# Fitting an antibody to the charged strands of a PLAT domain

The site on this target, a PLAT domain-containing protein from Euteleostomi, posed a problem of mixed chemistry. Its strands and adjoining loops placed acidic and basic side chains among hydrophobic ones, so a binder had to cover nonpolar surface without stranding charges away from water.

Target sequence: VLVPVKYEVIVVTGSQKGSGTDANVHITIFGVNGDSGKRRLKQKFRNLFERGSTDRFYLEILELGELKKVWIEHDSSGISPGWLVERVEITNSATGITTNFPCGKWLDKNKGDQLTWRELFPRS

Starting antibody Fv: VH: QVQLVQSGAEVKKPGASVKVSCKAFGYTFTDYQIHWVRQAPGQGLEWVGWIATEEDFANYAQKFQGRVTMTRDTSISTAYMELSRLRSDDTAVYYCARDDLYRYSPNVLEYWGQGTMVTVSS VL: DIQMTQSPSSVSASVGDRVTIACRASQSVNNYFNWYQQRPGKAPQLLIYAASYLQSGVPSRFSGSGSGTDFTLTINSLQPEDFATYYCQQYKRYPWTFGGGTKLEIK

Predicted starting complex, target first:
């Protein structure tokens, strides 16, 4: 039987000029037992995803087991929507197991491959 | 500038409870979680657990499940650890520490309180 | 639980010496690994994080290496203020665990 677990989601935004985003950001987390569904990353009263920032979120998700990949995305809304994501780290708060998902790429419809989403895989 | 200031030493009898406070200065309290680590006299370090500060959510080492409760009061930027049904082997210095998120590492304990000695004696 | 085994448990050394402290994890912790210094009567202080990154303000004579299960803290040119106990710590999974400590005594 799968039970709800609080997952700690840490998102690291790049430090280059223009790395931050004011777009709406979503994540979907995939594990061997299922996925989180699409989840909005927001917090009241905070400026999120600023240049050079590290942001922490708690999401309650049915136990996912070993994590396989994440989708990280934004809707390209707002004035400066382009976003350089350095990495995502996810900790299962029941087990303390942390999984690192490196990125290092722009999510920007006007840069590079012009994607506003990334599929990220664990670093072993 | 970041500082964690803990409540003073406590002397307790077996079976009692103790509540240690940890007041945060120099940063936005709700941006970071608080860990508790203890150290028996002449011994090493033992992790007790942590509490998120923005919401009242905590996780405890299995050894302390059922005896420890971590809370916080965001209006005064203070975290608390309460340990019940005390016994002599709970005698230790109890530290709070802030969980920092570094670029190359999550969950780094950079800032520690000064420690609170809890003595349990019959 | 992941056991963290430090060796040696104590070491005596002279100012100017090079000291090496080892820590072994019972299973891989990747680089989710820290070193702390604790001076007598004081709280622990972060020395090295993510196995090899030196904390701000820590002298360059300190270095950390290793990944997975085997980690090393090295102090080059030992100074009198380095007299302390050193702890390794893993944060790969709960419970977070510390090594038993290595007490560095300066002659």

All structures and binding changes described here were computed predictions, not experimental observations. HC and LC mark the antibody's heavy and light chains, and residues without a prefix belong to the target. Numbering is sequential along each chain. Every mutant was built on and compared with the baseline, the best design up to that point.

## 1. HC Phe57→Arg, HC Leu101→Ile, LC Asn30→Ser

HC Phe57 lay against Lys6 and Ser93, HC Leu101 covered Ile10, Thr54 and Arg56, and LC Asn30 grazed Ser124. The mutant scored far below the baseline and could not be placed reliably on the target. An arginine beside Lys6 may have been repelled, but the three effects were not separated.

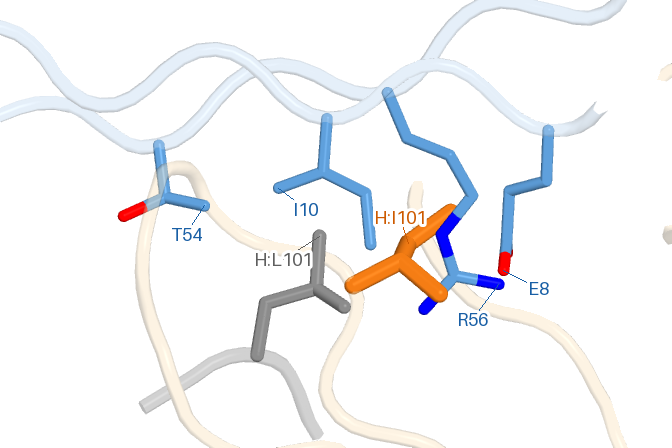
HC Leu101→Ile overlaid on the earlier pose, with the old side chain gray, the new one orange, and target Glu8, Ile10, Thr54 and Arg56 blue. Throughout, dashed lines are the polar contacts of just the one model drawn; the discussion ignores those that don't recur across predictions.

## 2. HC Phe57→Tyr

Here the ring resting on Lys6 and Ser93 gained a hydroxyl. This alone was predicted to weaken binding greatly. No dependable structure emerged, though the result suggested little room for an added polar group.

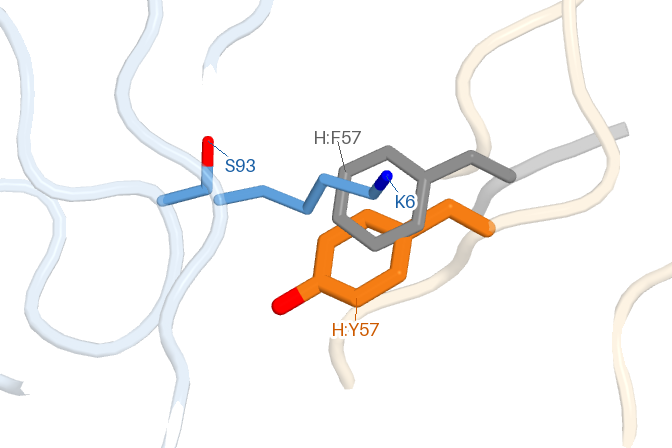
HC Phe57→Tyr beside target Lys6 and Ser93.

## 3. HC Arg103→Leu, LC Asn31→Pro, LC Tyr32→Glu

HC Arg103 formed a salt bridge with Glu86 and hydrogen bonds with Thr13 and Arg87. LC Asn31 had no consistent partner, while LC Tyr32 leaned on Thr98. The mutant came out far behind in the prediction, its placement uncertain. Leucine cannot reproduce arginine's side-chain bonds, a plausible cost, although either LC mutation could have contributed.

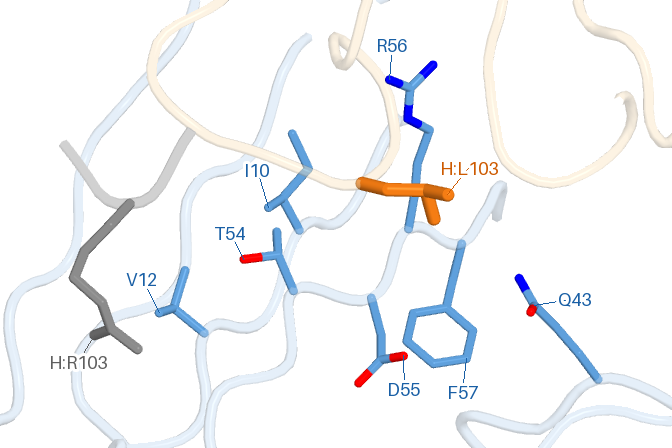
HC Arg103→Leu overlaid on the earlier pose, with target residues including Ile10, Val12, Thr54 and Arg56.

## 4. LC Arg93→Tyr

LC Arg93 rested against Ile97. Tyrosine ranked far worse and left the complex poorly defined. A rigid ring may have fitted badly where a flexible chain could bend around Ile97.

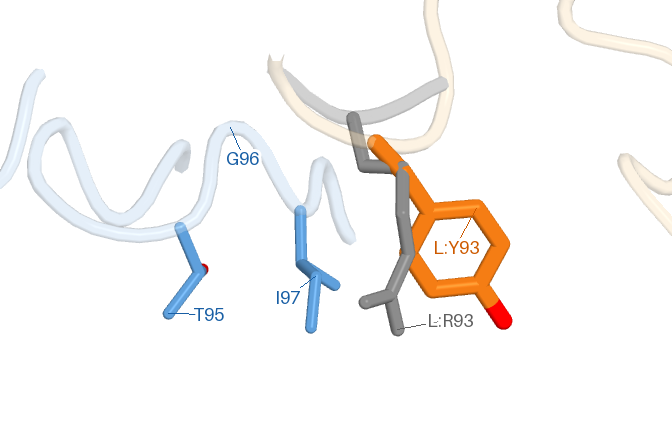
LC Arg93→Tyr near target Thr95, Gly96 and Ile97.

## 5. HC Tyr104→Glu

HC Tyr104 made only glancing contact with Arg87. Its replacement was predicted to be very harmful, and no trustworthy pose resulted. So slight a contact did not explain the loss; perhaps the ring supported its own loop.

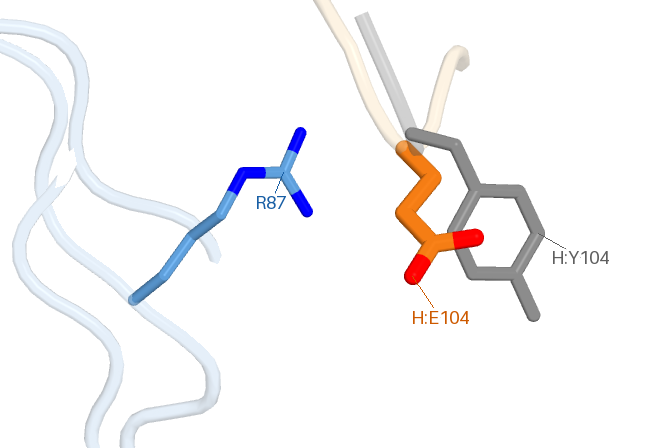
HC Tyr104→Glu beside target Arg87.

## 6. LC Arg93→Gln

The arginine lying on Ile97 became a neutral amide. This mutant scored above the baseline and replaced it. Glutamine kept the Ile97 contact, HC Pro106 took over from HC Leu101 against Ile10, and HC Tyr102 lost its backbone hydrogen bond to Arg87. Together with mutant 4, this suggested that the position suited a slim, flexible side chain and needed no charge.

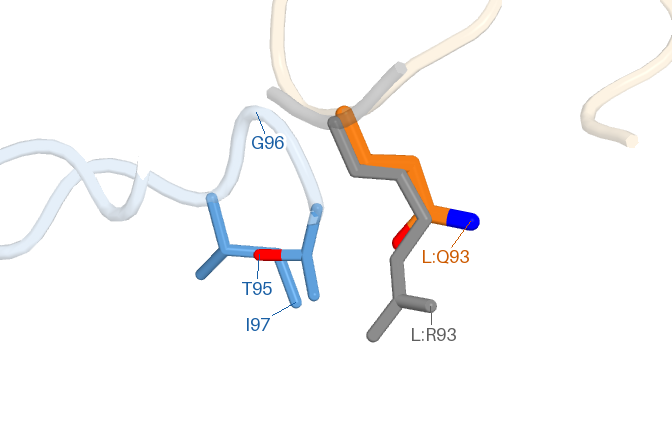
LC Arg93→Gln near target Thr95, Gly96 and Ile97.

## 7. HC Thr30→Gln, HC Asp31→Glu, LC Lys92→Leu

HC Thr30 brushed Arg46, while HC Asp31 paired with that arginine and made a backbone hydrogen bond to Arg56. LC Lys92 skimmed Gly96, Ile97 and Thr98. Predicted binding weakened sharply, with no reliable geometry. The longer acid might have misaligned the salt bridge, but it was never tested alone.

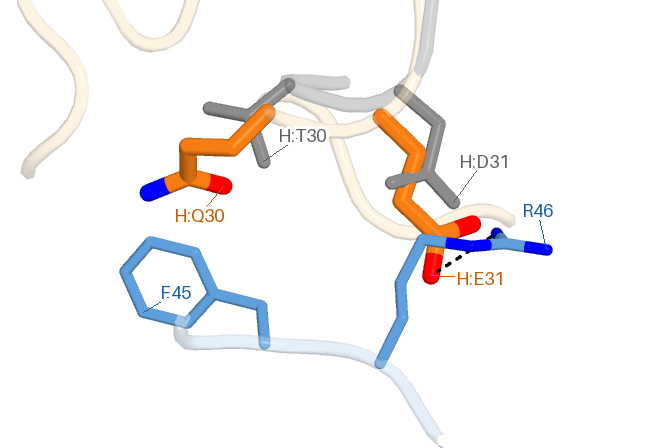
HC Asp31→Glu and HC Thr30→Gln near target Phe45 and Arg46.

## 8. HC Phe57→Trp, HC Asn107→Gly, LC Tyr94→Glu

HC Phe57 touched Lys6, and HC Asn107 hydrogen-bonded to Glu8. LC Tyr94 lay across Ser93, Thr95 and Gly96, bonding backbone to backbone with Thr95. The combination ranked far worse, and its binding mode was unresolved. Crowding by tryptophan, loss of the amide and removal of the tyrosine ring were all possible causes.

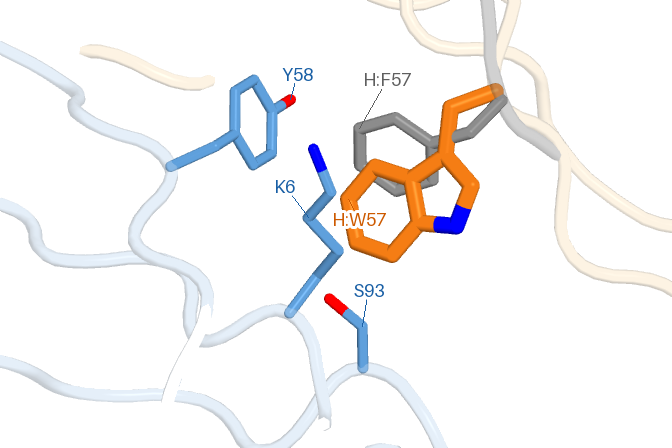
HC Phe57→Trp overlaid on the earlier pose, with target Lys6, Tyr58 and Ser93.

## 9. LC Tyr32→Gln

LC Tyr32 sat against Thr98. Glutamine was predicted to strengthen binding and was carried forward. It only grazed Thr98, while HC Glu55 gained contact with Tyr58 and HC Pro106 lost contact with Glu89. These shifts offered no clear explanation for the gain.

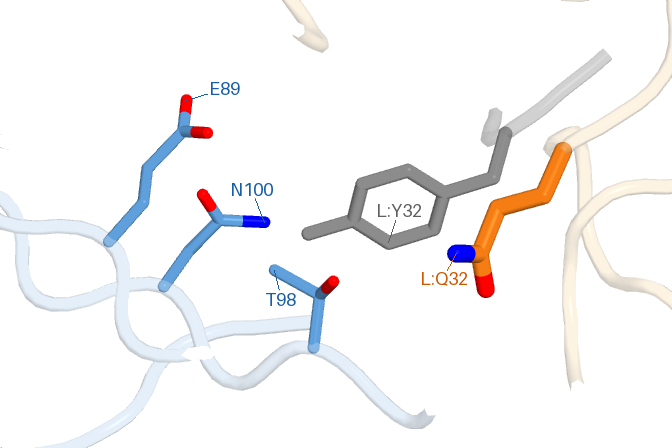
LC Tyr32→Gln near target Glu89, Thr98 and Asn100.

## 10. HC Asp31→Gln, HC Phe57→Trp, HC Asn107→His

In this baseline, HC Asp31 paired with Arg46, HC Phe57 met Lys6 and Ser93, and HC Asn107 brushed Thr98. The mutant scored far below it.

HC Gln31 made a backbone hydrogen bond to Arg56 but no salt bridge, HC Trp57 additionally reached Tyr58, and HC His107 bonded to Glu8. Meanwhile, HC Trp50 and HC Ala52 lost their packing against Tyr58, as did HC Gln33 against Arg56. The new contacts apparently could not repay the lost charge pair and disturbed fit.

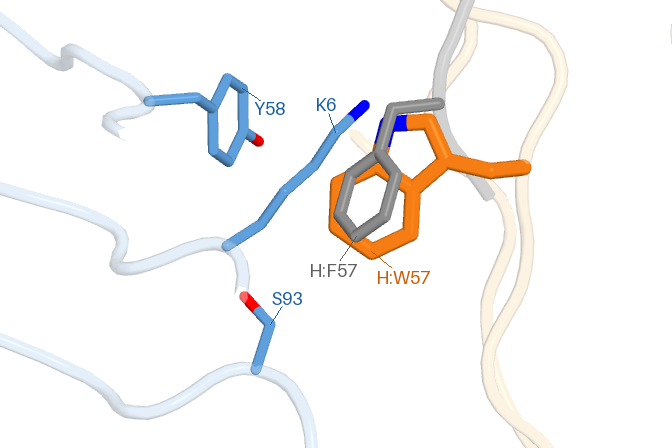
HC Phe57→Trp among target Lys6, Tyr58 and Ser93.

## 11. LC Tyr94→Pro

LC Tyr94 still covered Ser93, Thr95 and Gly96 and bonded to the Thr95 backbone. Proline was predicted to be severely harmful, yielding no credible pose. It lacks both an aromatic ring and a backbone NH and restricts the chain's shape, so it probably spoiled the match between the two loops.

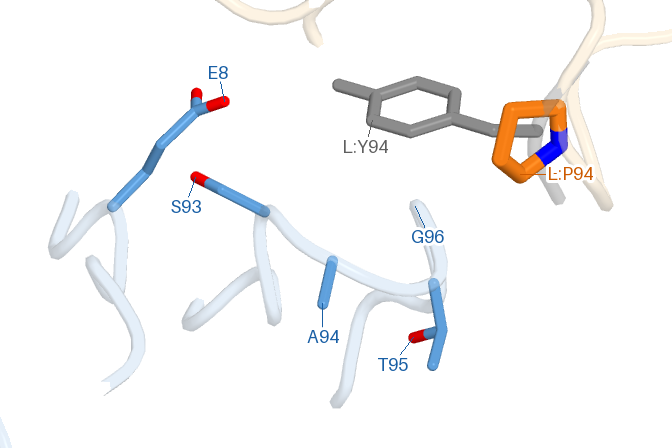
LC Tyr94→Pro overlaid on the earlier pose, with target Glu8 and Ser93 through Gly96.

## 12. HC Ala52→Ser

The small HC Ala52 nestled against Tyr58. Adding a hydroxyl put the mutant far behind in the prediction. Serine scarcely reached Tyr58, HC Trp50 lost its packing there, and HC Phe57 exchanged Ser93 for Tyr58. A polar group seemed to unsettle this hydrophobic cluster.

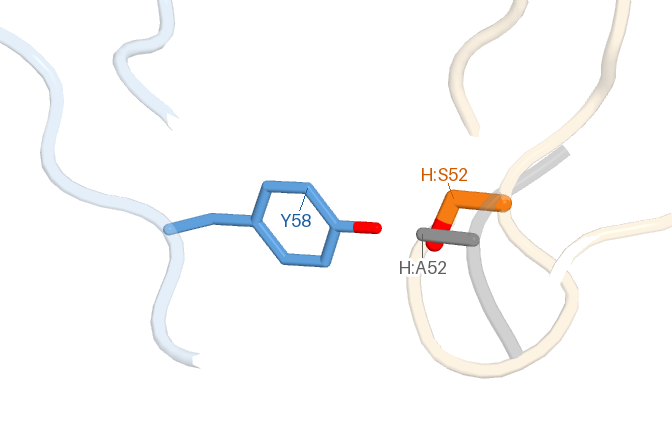
HC Ala52→Ser beside target Tyr58.

## 13. HC Asp100→Thr, LC Gln32→Tyr, LC Tyr91→Lys

HC Asp100 had no stable target contact, LC Gln32 grazed Thr98, and LC Tyr91 skimmed Gly96. The mutant ranked better and became the baseline.

The restored LC Tyr32 lay against Thr98 and Glu89 and hydrogen-bonded to the latter. LC Lys91 lightly touched Gly96 and Thr98, while HC Thr100 still had no steady partner. Since glutamine had outscored tyrosine in mutant 9, the accompanying mutations may have changed the ring's surroundings or supplied the gain themselves.

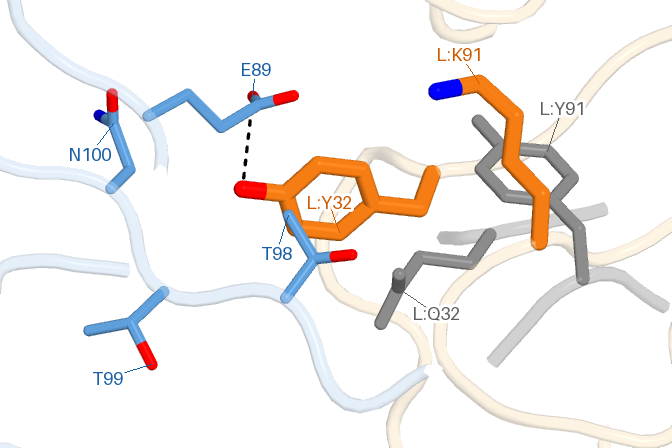
LC Gln32→Tyr and LC Tyr91→Lys near target Glu89, Thr98, Thr99 and Asn100.

## 14. HC Asp99→Glu

HC Asp99 formed a salt bridge with Arg56 while sitting near the like-charged Glu8. Lengthening it was predicted to be harmless but no real help, so the baseline stood. Glutamate kept the bridge and no longer sat close to Glu8, suggesting that the pairing mattered more than that repulsion.

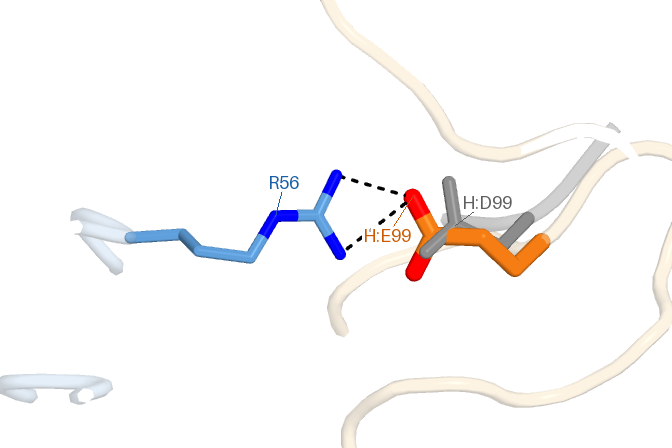
HC Asp99→Glu beside target Arg56.

## What this target wants from a binder

Mutant 13 was the best design and ranked far above the start. It carried HC Asp100→Thr, LC Tyr91→Lys and LC Arg93→Gln, with LC Tyr32 back in place.

Final sequence: VH: QVQLVQSGAEVKKPGASVKVSCKAFGYTFTDYQIHWVRQAPGQGLEWVGWIATEEDFANYAQKFQGRVTMTRDTSISTAYMELSRLRSDDTAVYYCARDTLYRYSPNVLEYWGQGTMVTVSS VL: DIQMTQSPSSVSASVGDRVTIACRASQSVNNYFNWYQQRPGKAPQLLIYAASYLQSGVPSRFSGSGSGTDFTLTINSLQPEDFATYYCQQKKQYPWTFGGGTKLEIK

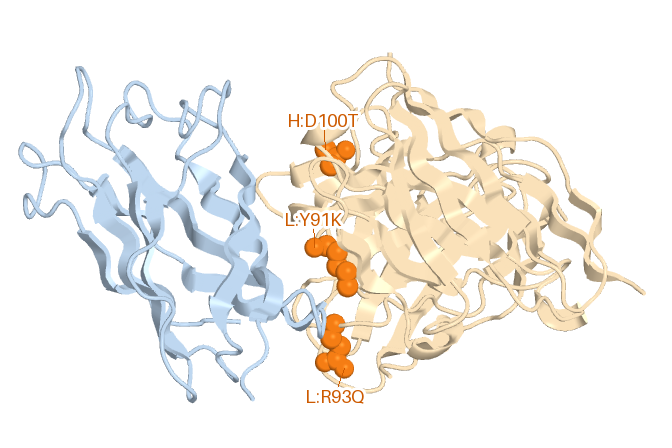
The final complex, with the target pale blue, the binder pale orange and side chains differing from the start as orange spheres.

The predictions favored acids facing the target's bases: HC Asp31 and HC Glu54 at Arg46, HC Glu55 at Lys6, and either acid at HC position 99 against Arg56. In the confidently modelled final complex, HC Arg103 also bonded to the Thr13 and Gly52 backbones, and HC Gln33 and HC Asn107 to Glu8, though none was tested alone.

For packing, they favored a small nonpolar HC Ala52 with HC Trp50 on Tyr58, a plain phenyl ring at HC position 57, flexible, neutral LC Gln93 on Ile97, and aromatic LC Tyr94 along the Thr95 loop. They disfavored added hydroxyls at HC positions 52 and 57, tyrosine at LC position 93, proline at LC position 94, and an acid in place of HC Tyr104, however lightly that ring touched the target.